# Substitutions in a nanobody directed at the RQC P-site tRNA stabilizing factor

The target was the RQC P-site tRNA stabilizing factor from Eubacteriales.

Target sequence: MRLDKYLKISRLIKRRTVANDACDAGRVSVNGKPAKAHTAVSVGDVIRIAFGNNTVKVRVTEVKETMKKDEAREMYEVLTDEVEDHEEKTD

Starting nanobody, numbered sequentially along the chain: EVQLVESGGGLVQPGGSLTLSCAASGFSVDDAITAWYRQAPGKKRELVAFIIGDHATNYMDSVKGRFTISRDNAKNSVYLQMNSLRAEDTAVYYCAAFNLLTLKMSWGQGTLVTVSS

Predicted complex (target, then binder):
Amino acid sequence: MRLDKYLKISRLIKRRTVANDACDAGRVSVNGKPAKAHTAVSVGDVIRIAFGNNTVKVRVTEVKETMKKDEAREMYEVLTDEVEDHEEKTD
Amino acid sequence: EVQLVESGGGLVQPGGSLTLSCAASGFSVDDAITAWYRQAPGKKRELVAFIIGDHATNYMDSVKGRFTISRDNAKNSVYLQMNSLRAEDTAVYYCAAFNLLTLKMSWGQGTLVTVSS
Repeated sequence: MRLDKYLKISRLIKRRTVANDACDAGRVSVNGKPAKAHTAVSVGDVIRIAFGNNTVKVRVTEVKETMKKDEAREMYEVLTDEVEDHEEKTD
Repeated sequence: EVQLVESGGGLVQPGGSLTLSCAASGFSVDDAITAWYRQAPGKKRELVAFIIGDHATNYMDSVKGRFTISRDNAKNSVYLQMNSLRAEDTAVYYCAAFNLLTLKMSWGQGTLVTVSS
């Protein structure tokens, strides 16, 4: 499944145009590699979304073409080590 | 014009509860990663919790089970429910938003939470 569609169906980024813009800006990676909106997403993949000096990290647990709104959270597992203290980072 | 306005800070006893609110304007919280940060005197500012989408949340370890981040898309607002407060939770709490459309980080002015006997 395309990354932008996956983000929309999972409701992590509800608009595909927003997901596409985030990818084009280098804010999204899959398995540690910068991703495009058309990047294929499979179960077991780790998606990162950068914000400021922090990162949202999710593991893909399900890939389906349609999901109910209340079931969208079942498509991913939020990885808890992503709420990080950003200490003394040189950029 | 993007603005984030925090409210709900104050003085509370250990074991008490507070609800922080953050009213956003100039963008939709639905298009953002929204978060609460805090900074205690003489300490670095630290990420407390974030929310993306409706249900994807995470918390720093020391607040898990005590704090809950949520948002109300109809009110364009973000909340932090703080329970079982401890003296070490004393800090200025900042609402923050990363707009996924503009790729800009925005900050509120902060609200002081004091946990003291």

All structures and outcomes here were computed from models of the interface, and none was measured.

## Asn99Asp/Leu100Phe

Asn99Asp/Leu100Phe, in the binder's CDR3, was predicted to be advantageous and became the incumbent. Leu100 had rested against target Ile13, whereas the phenylalanine also reached Val18 and Ile49. Position 99 made no consistent contact before or after. An aromatic ring plausibly filled this hydrophobic patch better, although the two substitutions were not separated.

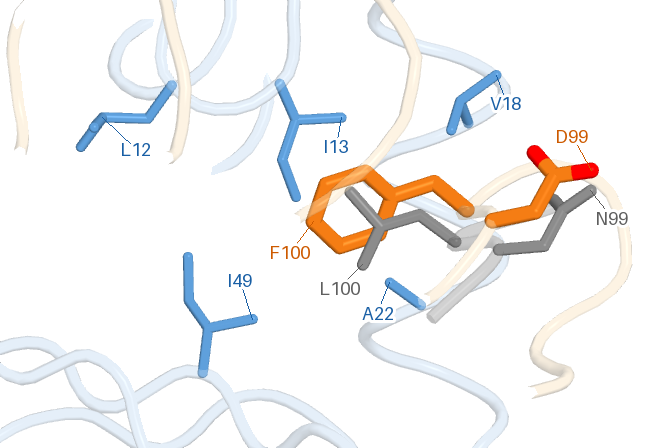
Leu100Phe and Asn99Asp, with old side chains in gray, new ones in orange, and target residues including Ile13, Val18 and Ile49 in blue. These views use one predicted model apiece and draw its polar contacts as dashes; some don't hold up in repeat predictions, and the text doesn't count them.

## Phe100Tyr

Phe100Tyr ranked far lower than the incumbent. The tyrosine kept target Ile13 and Val18 but exchanged Ile49 for Ala22, which binder Leu103 no longer touched. The only chemical difference was a hydroxyl, suggesting that this nonpolar patch accommodated a polar tip poorly.

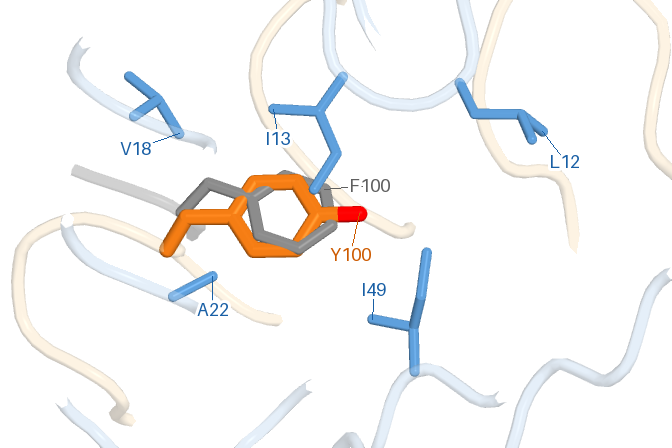
Phe100Tyr among target Ile13, Val18, Ala22 and Ile49.

## Asp30Glu/Ile33Lys

The CDR1 pair Asp30Glu/Ile33Lys was predicted to be severely damaging. Asp30 had formed a salt bridge with target Lys14, and Ile33 had lain against target Phe51 and Val56. The variant could not be placed reliably, so its contacts were unknown. A charge facing those hydrophobic residues was a likely liability, but the glutamate may have contributed.

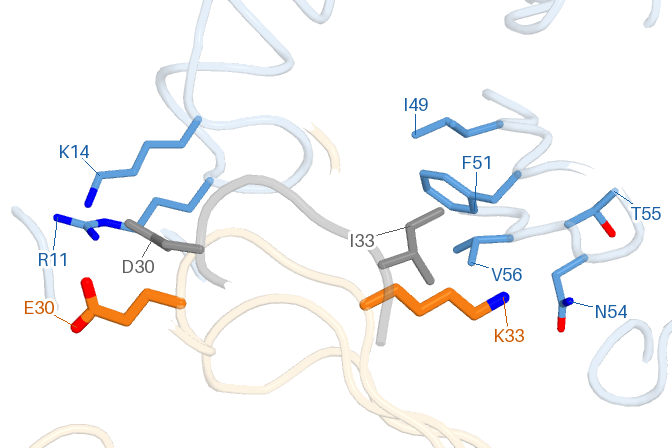
Ile33Lys and Asp30Glu with target Lys14, Phe51 and Val56.

## Leu103Tyr

Leu103Tyr, in CDR3, underperformed in silico. Where leucine had touched Ala22 on a target helix, tyrosine also reached Ala25 and Arg27 and hydrogen-bonded to the backbone of Asp21 and Ala22. However, binder Phe100 lost target Ile49 and binder Ile33 lost target Val56, so fitting the larger ring may have cost more than it returned.

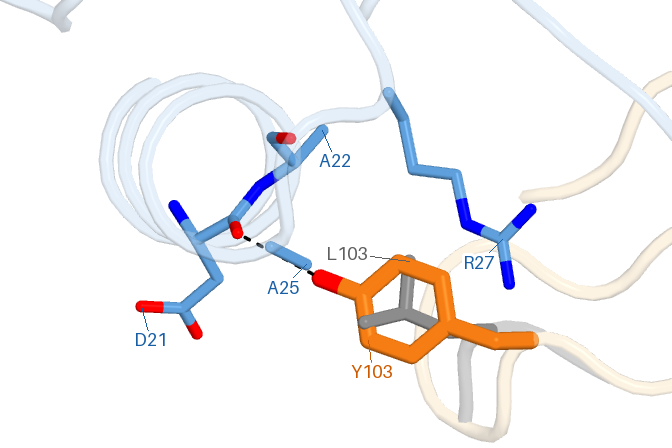
Leu103Tyr beside target Asp21, Ala22, Ala25 and Arg27.

## Phe50Leu/Phe100Met

Phe50Leu/Phe100Met ranked much lower. In CDR2, Leu50 still met target Phe51 and Val56, while Met100 retained target Ile13 and Val18 but not Ile49. Binder Met105 also came away from target Phe51. Both replacements were hydrophobic, which pointed to shape or size mattering at one or both sites.

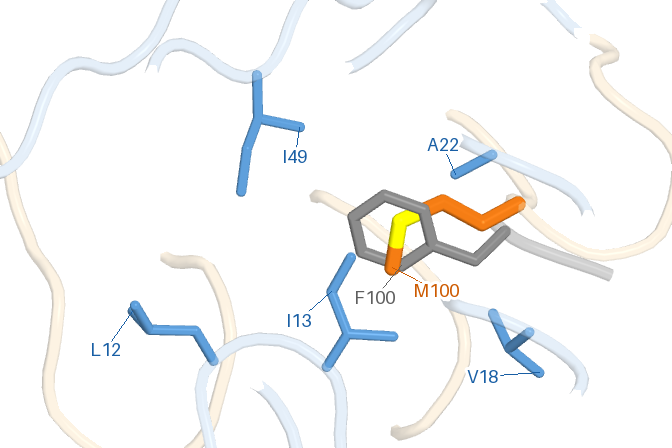
Phe100Met with target Ile13, Val18 and Ile49.

## Asp31Glu

Asp31Glu outperformed the incumbent in silico and was carried forward. This CDR1 residue kept its salt bridge to target Arg15 and now also lay against Lys14. Elsewhere, binder Asp54 gained packing with target Arg11, and the backbone of binder Leu103 hydrogen-bonded to target Arg27. The extra methylene probably let the acid reach this basic loop more comfortably.

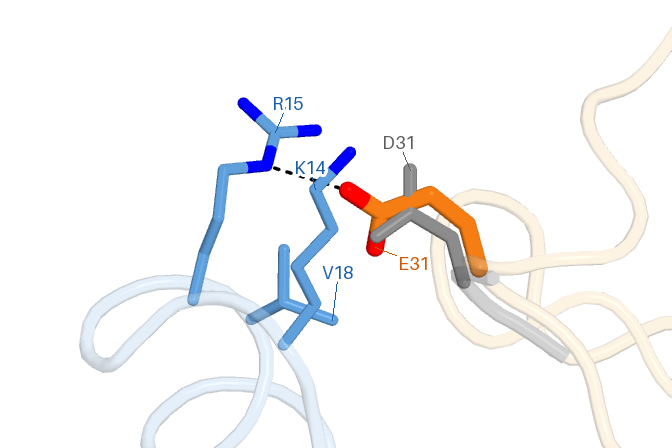
Asp31Glu near target Lys14, Arg15 and Val18.

## Phe50Ser/Phe100Tyr

Phe50Ser/Phe100Tyr was predicted to be very harmful. The small, polar Ser50 kept target Phe51 but lost Val56, and Tyr100 again traded target Ile49 for Ala22. Because the tyrosine had been costly alone, the serine's share could not be judged.

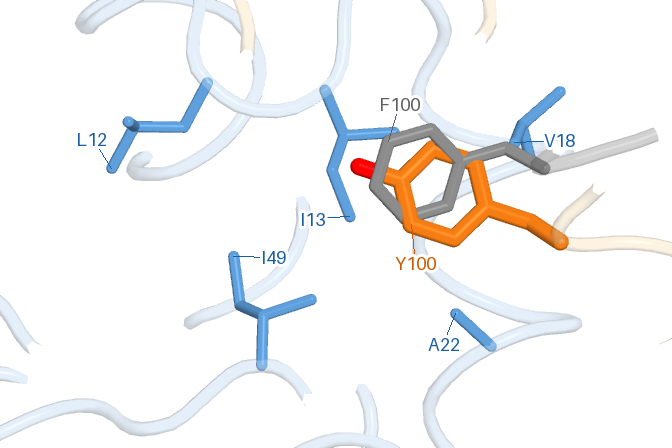
Phe100Tyr shown with target Ile13, Val18, Ala22 and Ile49.

## Thr57Ile/Leu101Val

Thr57Ile/Leu101Val ranked higher and became the new incumbent. Position 57 in CDR2 only grazed target Val78 with either side chain. In CDR3, Leu101 had leaned on target Val18, whereas valine just brushed Val18 and Arg15. The backbone hydrogen bond from binder Leu103 to target Arg27 disappeared. These contacts did not explain the gain.

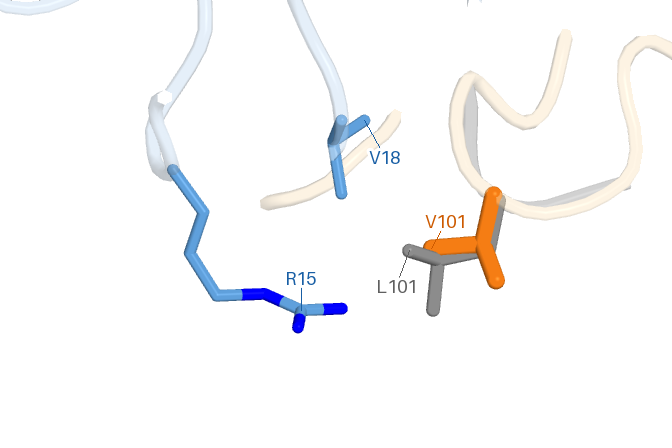
Leu101Val beside target Arg15 and Val18.

## Phe50Trp/Met105His

With Phe50Trp/Met105His, the design underperformed in silico. Trp50 kept target Phe51 and Val56 and added Val78, but His105 in CDR3 only skimmed target Phe51 and Gly52, where methionine had sat against the Phe51 ring. Losing that nonpolar contact may have outweighed the tryptophan's reach, or the indole itself may have fitted poorly.

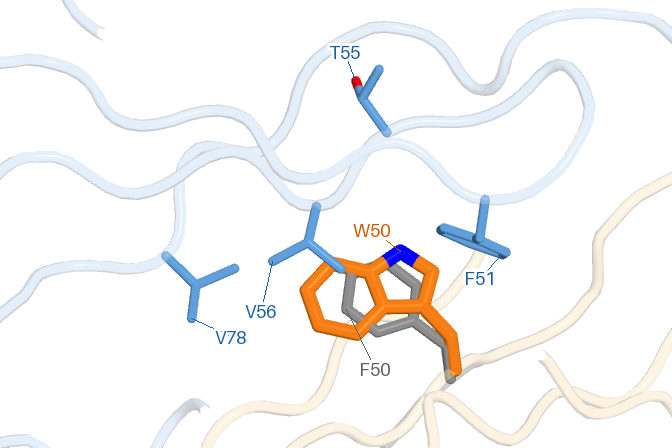
Phe50Trp with target Phe51, Val56 and Val78.

## Phe98Tyr/Phe100Leu

Phe98Tyr/Phe100Leu was predicted to be tolerated, ranking about level with the incumbent, which was retained. Tyr98 stayed on target Phe51 and hydrogen-bonded to Arg27, which the phenylalanine had simply rested against. Leu100 made only glancing contact with target Ile13 and Val18. The new bond may have offset weaker packing, or neither substitution mattered much.

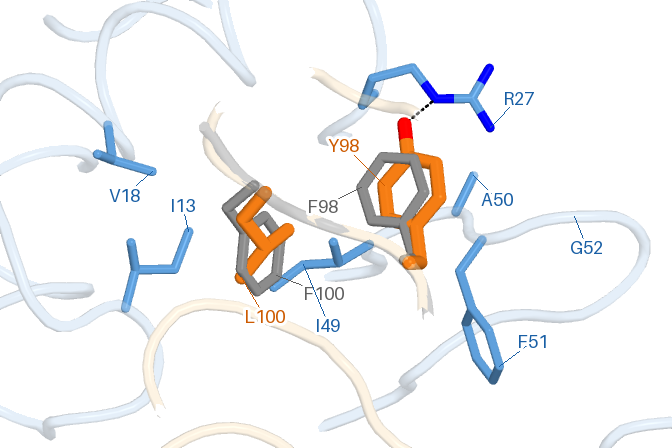
Phe98Tyr and Phe100Leu among target Ile13, Val18, Arg27 and Phe51.

## Glu31Ser/His55Trp

A far lower rank followed from Glu31Ser/His55Trp. Serine gave up the glutamate's salt bridge to target Arg15 and its contact with Lys14. In CDR2, His55 had touched target Ala72 and Arg73 and hydrogen-bonded to Arg73 and the Lys69 backbone; tryptophan kept only the packing with Arg73. Polar interactions vanished at both sites, and either loss could have been responsible.

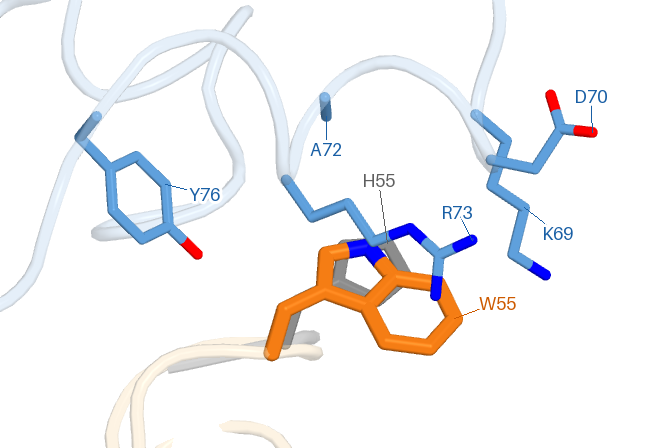
His55Trp near target Lys69, Ala72 and Arg73.

## Ala35Trp/Asp54Glu

Ala35Trp/Asp54Glu was predicted to be strongly damaging. Ala35 in CDR1 had hardly reached target Phe51, whereas tryptophan pressed against Asn54, Thr55 and Val56. Binder Leu47 lost target Asn54 and binder Phe50 lost target Phe51, suggesting crowding. In CDR2, Glu54 kept the backbone hydrogen bond with target Arg11, but its salt bridge moved from Arg11 to Lys69.

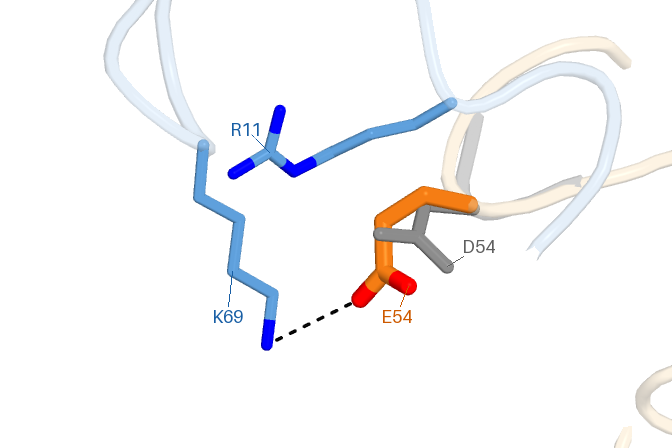
Asp54Glu with target Arg11 and Lys69.

## Ile52Trp

Ile52Trp, in CDR2, ranked lower. Tryptophan preserved the contacts with target Leu12 and Val56, added Ile49, Lys57 and Val58, and hydrogen-bonded to the Leu12 backbone, while binder Phe100 lost target Val18. The contacts gave no clear reason for the drop, though the bulky ring may have strained the fit.

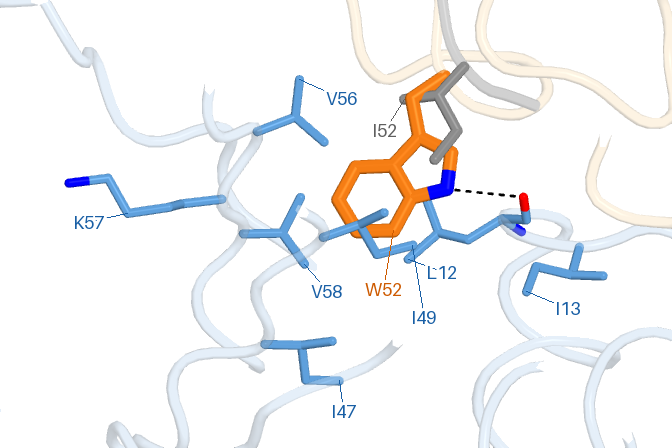
Ile52Trp among target Leu12, Ile49, Val56, Lys57 and Val58.

## Leu103Asp

Leu103Asp underperformed badly in silico. The aspartate left target Ala22 for a salt bridge with Arg27, and binder Phe98 lost its own contact with that arginine. The ion pair apparently did not repay the lost hydrophobic packing and the cost of stripping water from a carboxylate.

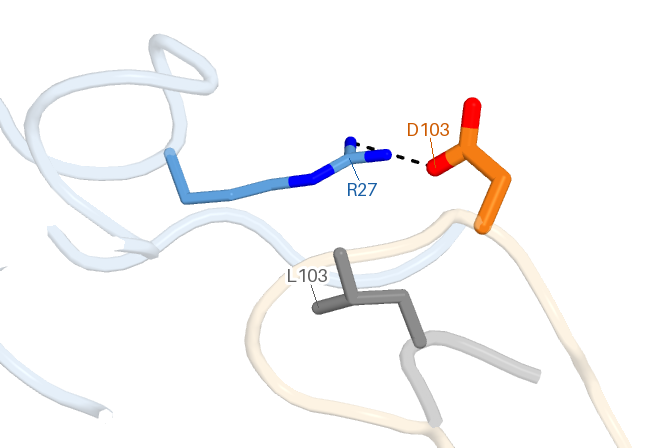
Leu103Asp and target Arg27, with the old binder superposed on the new pose.

## Ile33Phe/Ile57Trp

Ile33Phe/Ile57Trp was predicted to be highly harmful. Phe33 reached target Ile49 as well as Phe51, and Trp57 settled against target Val78, but the nanobody shifted on the target. Binder Glu31 lost target Lys14, binder Phe50 lost target Phe51, and binder Asp54 lost its backbone hydrogen bond with target Arg11. The added bulk probably could not fit the earlier arrangement.

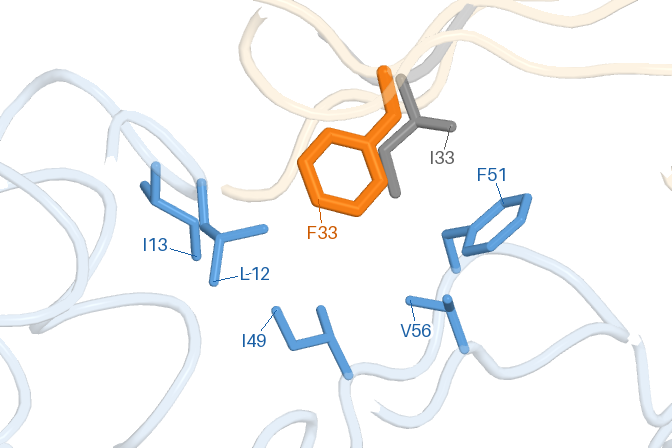
Ile33Phe beside target Ile49, Phe51 and Val56.

## His55Asp/Asn58Trp

The CDR2 pair His55Asp/Asn58Trp was predicted to be harmless but no better, so the incumbent stayed. Asp55 still touched target Arg73 but lacked the histidine's hydrogen bonds. Trp58 extended the asparagine's contact with target Val78 to Thr80 and Val83. That broader surface may have balanced the lost polar interactions.

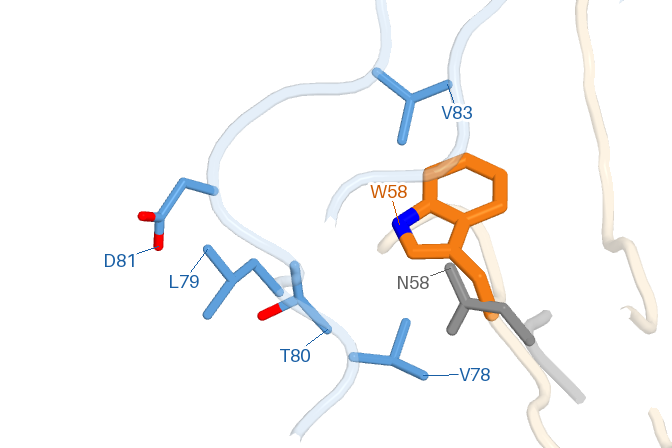
Asn58Trp along target Val78, Thr80 and Val83.

## Leu103His

Leu103His ranked far below the incumbent. Histidine met target Ala25 instead of Ala22, while binder Glu31 and Tyr37 lost their packing with target Lys14 and Asn54, respectively. Like tyrosine and aspartate, it brought polarity to a helix face whose alanines seemed to prefer an aliphatic partner.

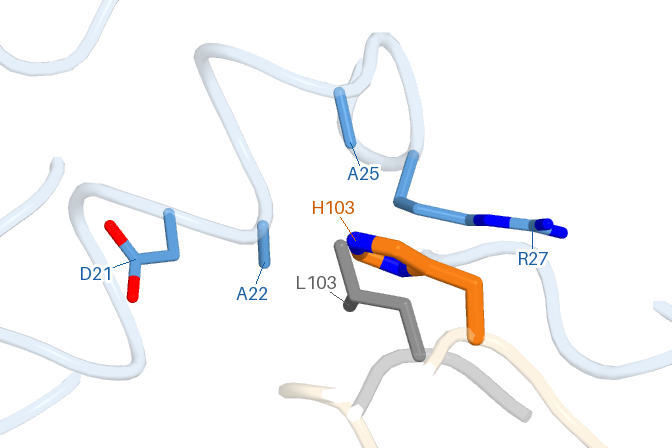
Leu103His beside target Ala22, Ala25 and Arg27.

## Ile33Val/Phe100Asn

Ile33Val/Phe100Asn was predicted to be very damaging. Val33 maintained the contact with target Phe51, but Asn100 abandoned target Ile13, Val18 and Ile49 and hydrogen-bonded to Arg27. Vacating the hydrophobic patch was the likelier cause, although the valine was never tested alone.

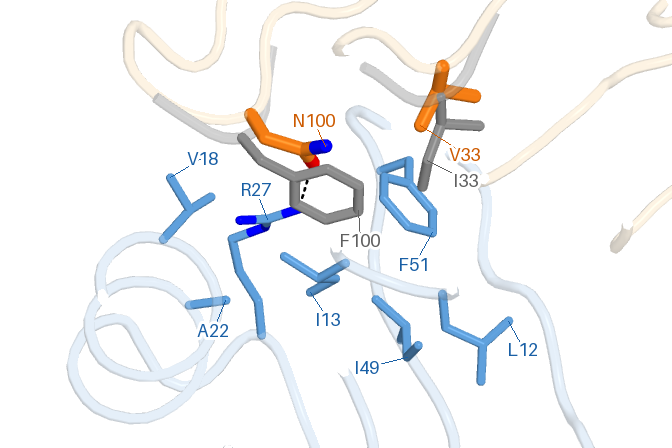
Phe100Asn and Ile33Val with target Ile13, Val18, Arg27, Ile49 and Phe51.

## Asp31Glu/Thr57Ile/Asn99Asp/Leu100Phe/Leu101Val

The best design overall carried Asp31Glu/Thr57Ile/Asn99Asp/Leu100Phe/Leu101Val. It ranked far higher than the starting nanobody, and its interface was predicted with confidence.

Final sequence: EVQLVESGGGLVQPGGSLTLSCAASGFSVDEAITAWYRQAPGKKRELVAFIIGDHAINYMDSVKGRFTISRDNAKNSVYLQMNSLRAEDTAVYYCAAFDFVTLKMSWGQGTLVTVSS

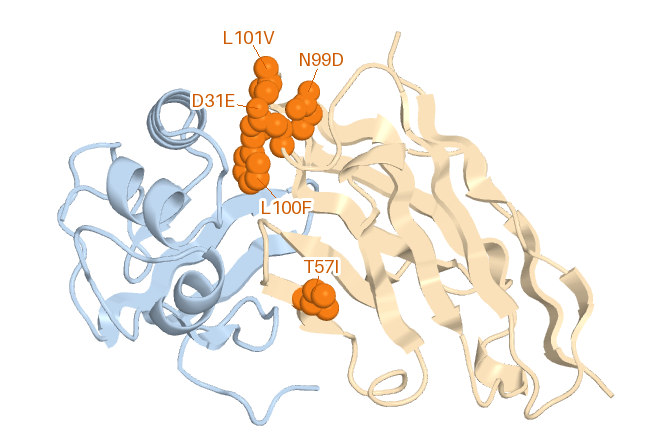
The final complex, with the target in pale blue, the binder in pale orange, and side chains that differ from the start as orange spheres.

## What the predictions favored

The predictions favored a hydrophobic center. Binder Phe100 covered target Ile13, Val18 and Ile49; binder Ile33, Leu47, Phe50, Phe98 and Met105 surrounded target Phe51; and binder Ile52 met target Leu12 and Val56. Phenylalanine at 100 was far preferable to tyrosine, although leucine was tolerated alongside Tyr98. At 103, against target Ala22, leucine outranked tyrosine, aspartate and histidine.

Around that center, the models favored acidic residues facing the target's basic loop: binder Asp30, Glu31 and Asp54 paired with target Lys14, Arg15 and Arg11, respectively. Glutamate at 31 was the only gain traced to a single substitution. Binder Tyr37 hydrogen-bonded to target Asn54, and binder His55 to target Lys69 and Arg73, though aspartate at 55 was accepted together with Trp58.

The changes to avoid were polar or charged groups at binder positions 100 and 103, and tryptophan at 52. Lysine or phenylalanine at 33, tryptophan at 35 and replacements of Phe50 also looked unfavorable, but were seen only in pairs. Extra contacts often accompanied a lower rank, so the predictions favored side chains that matched the local surface in size and polarity over those that merely reached more of it.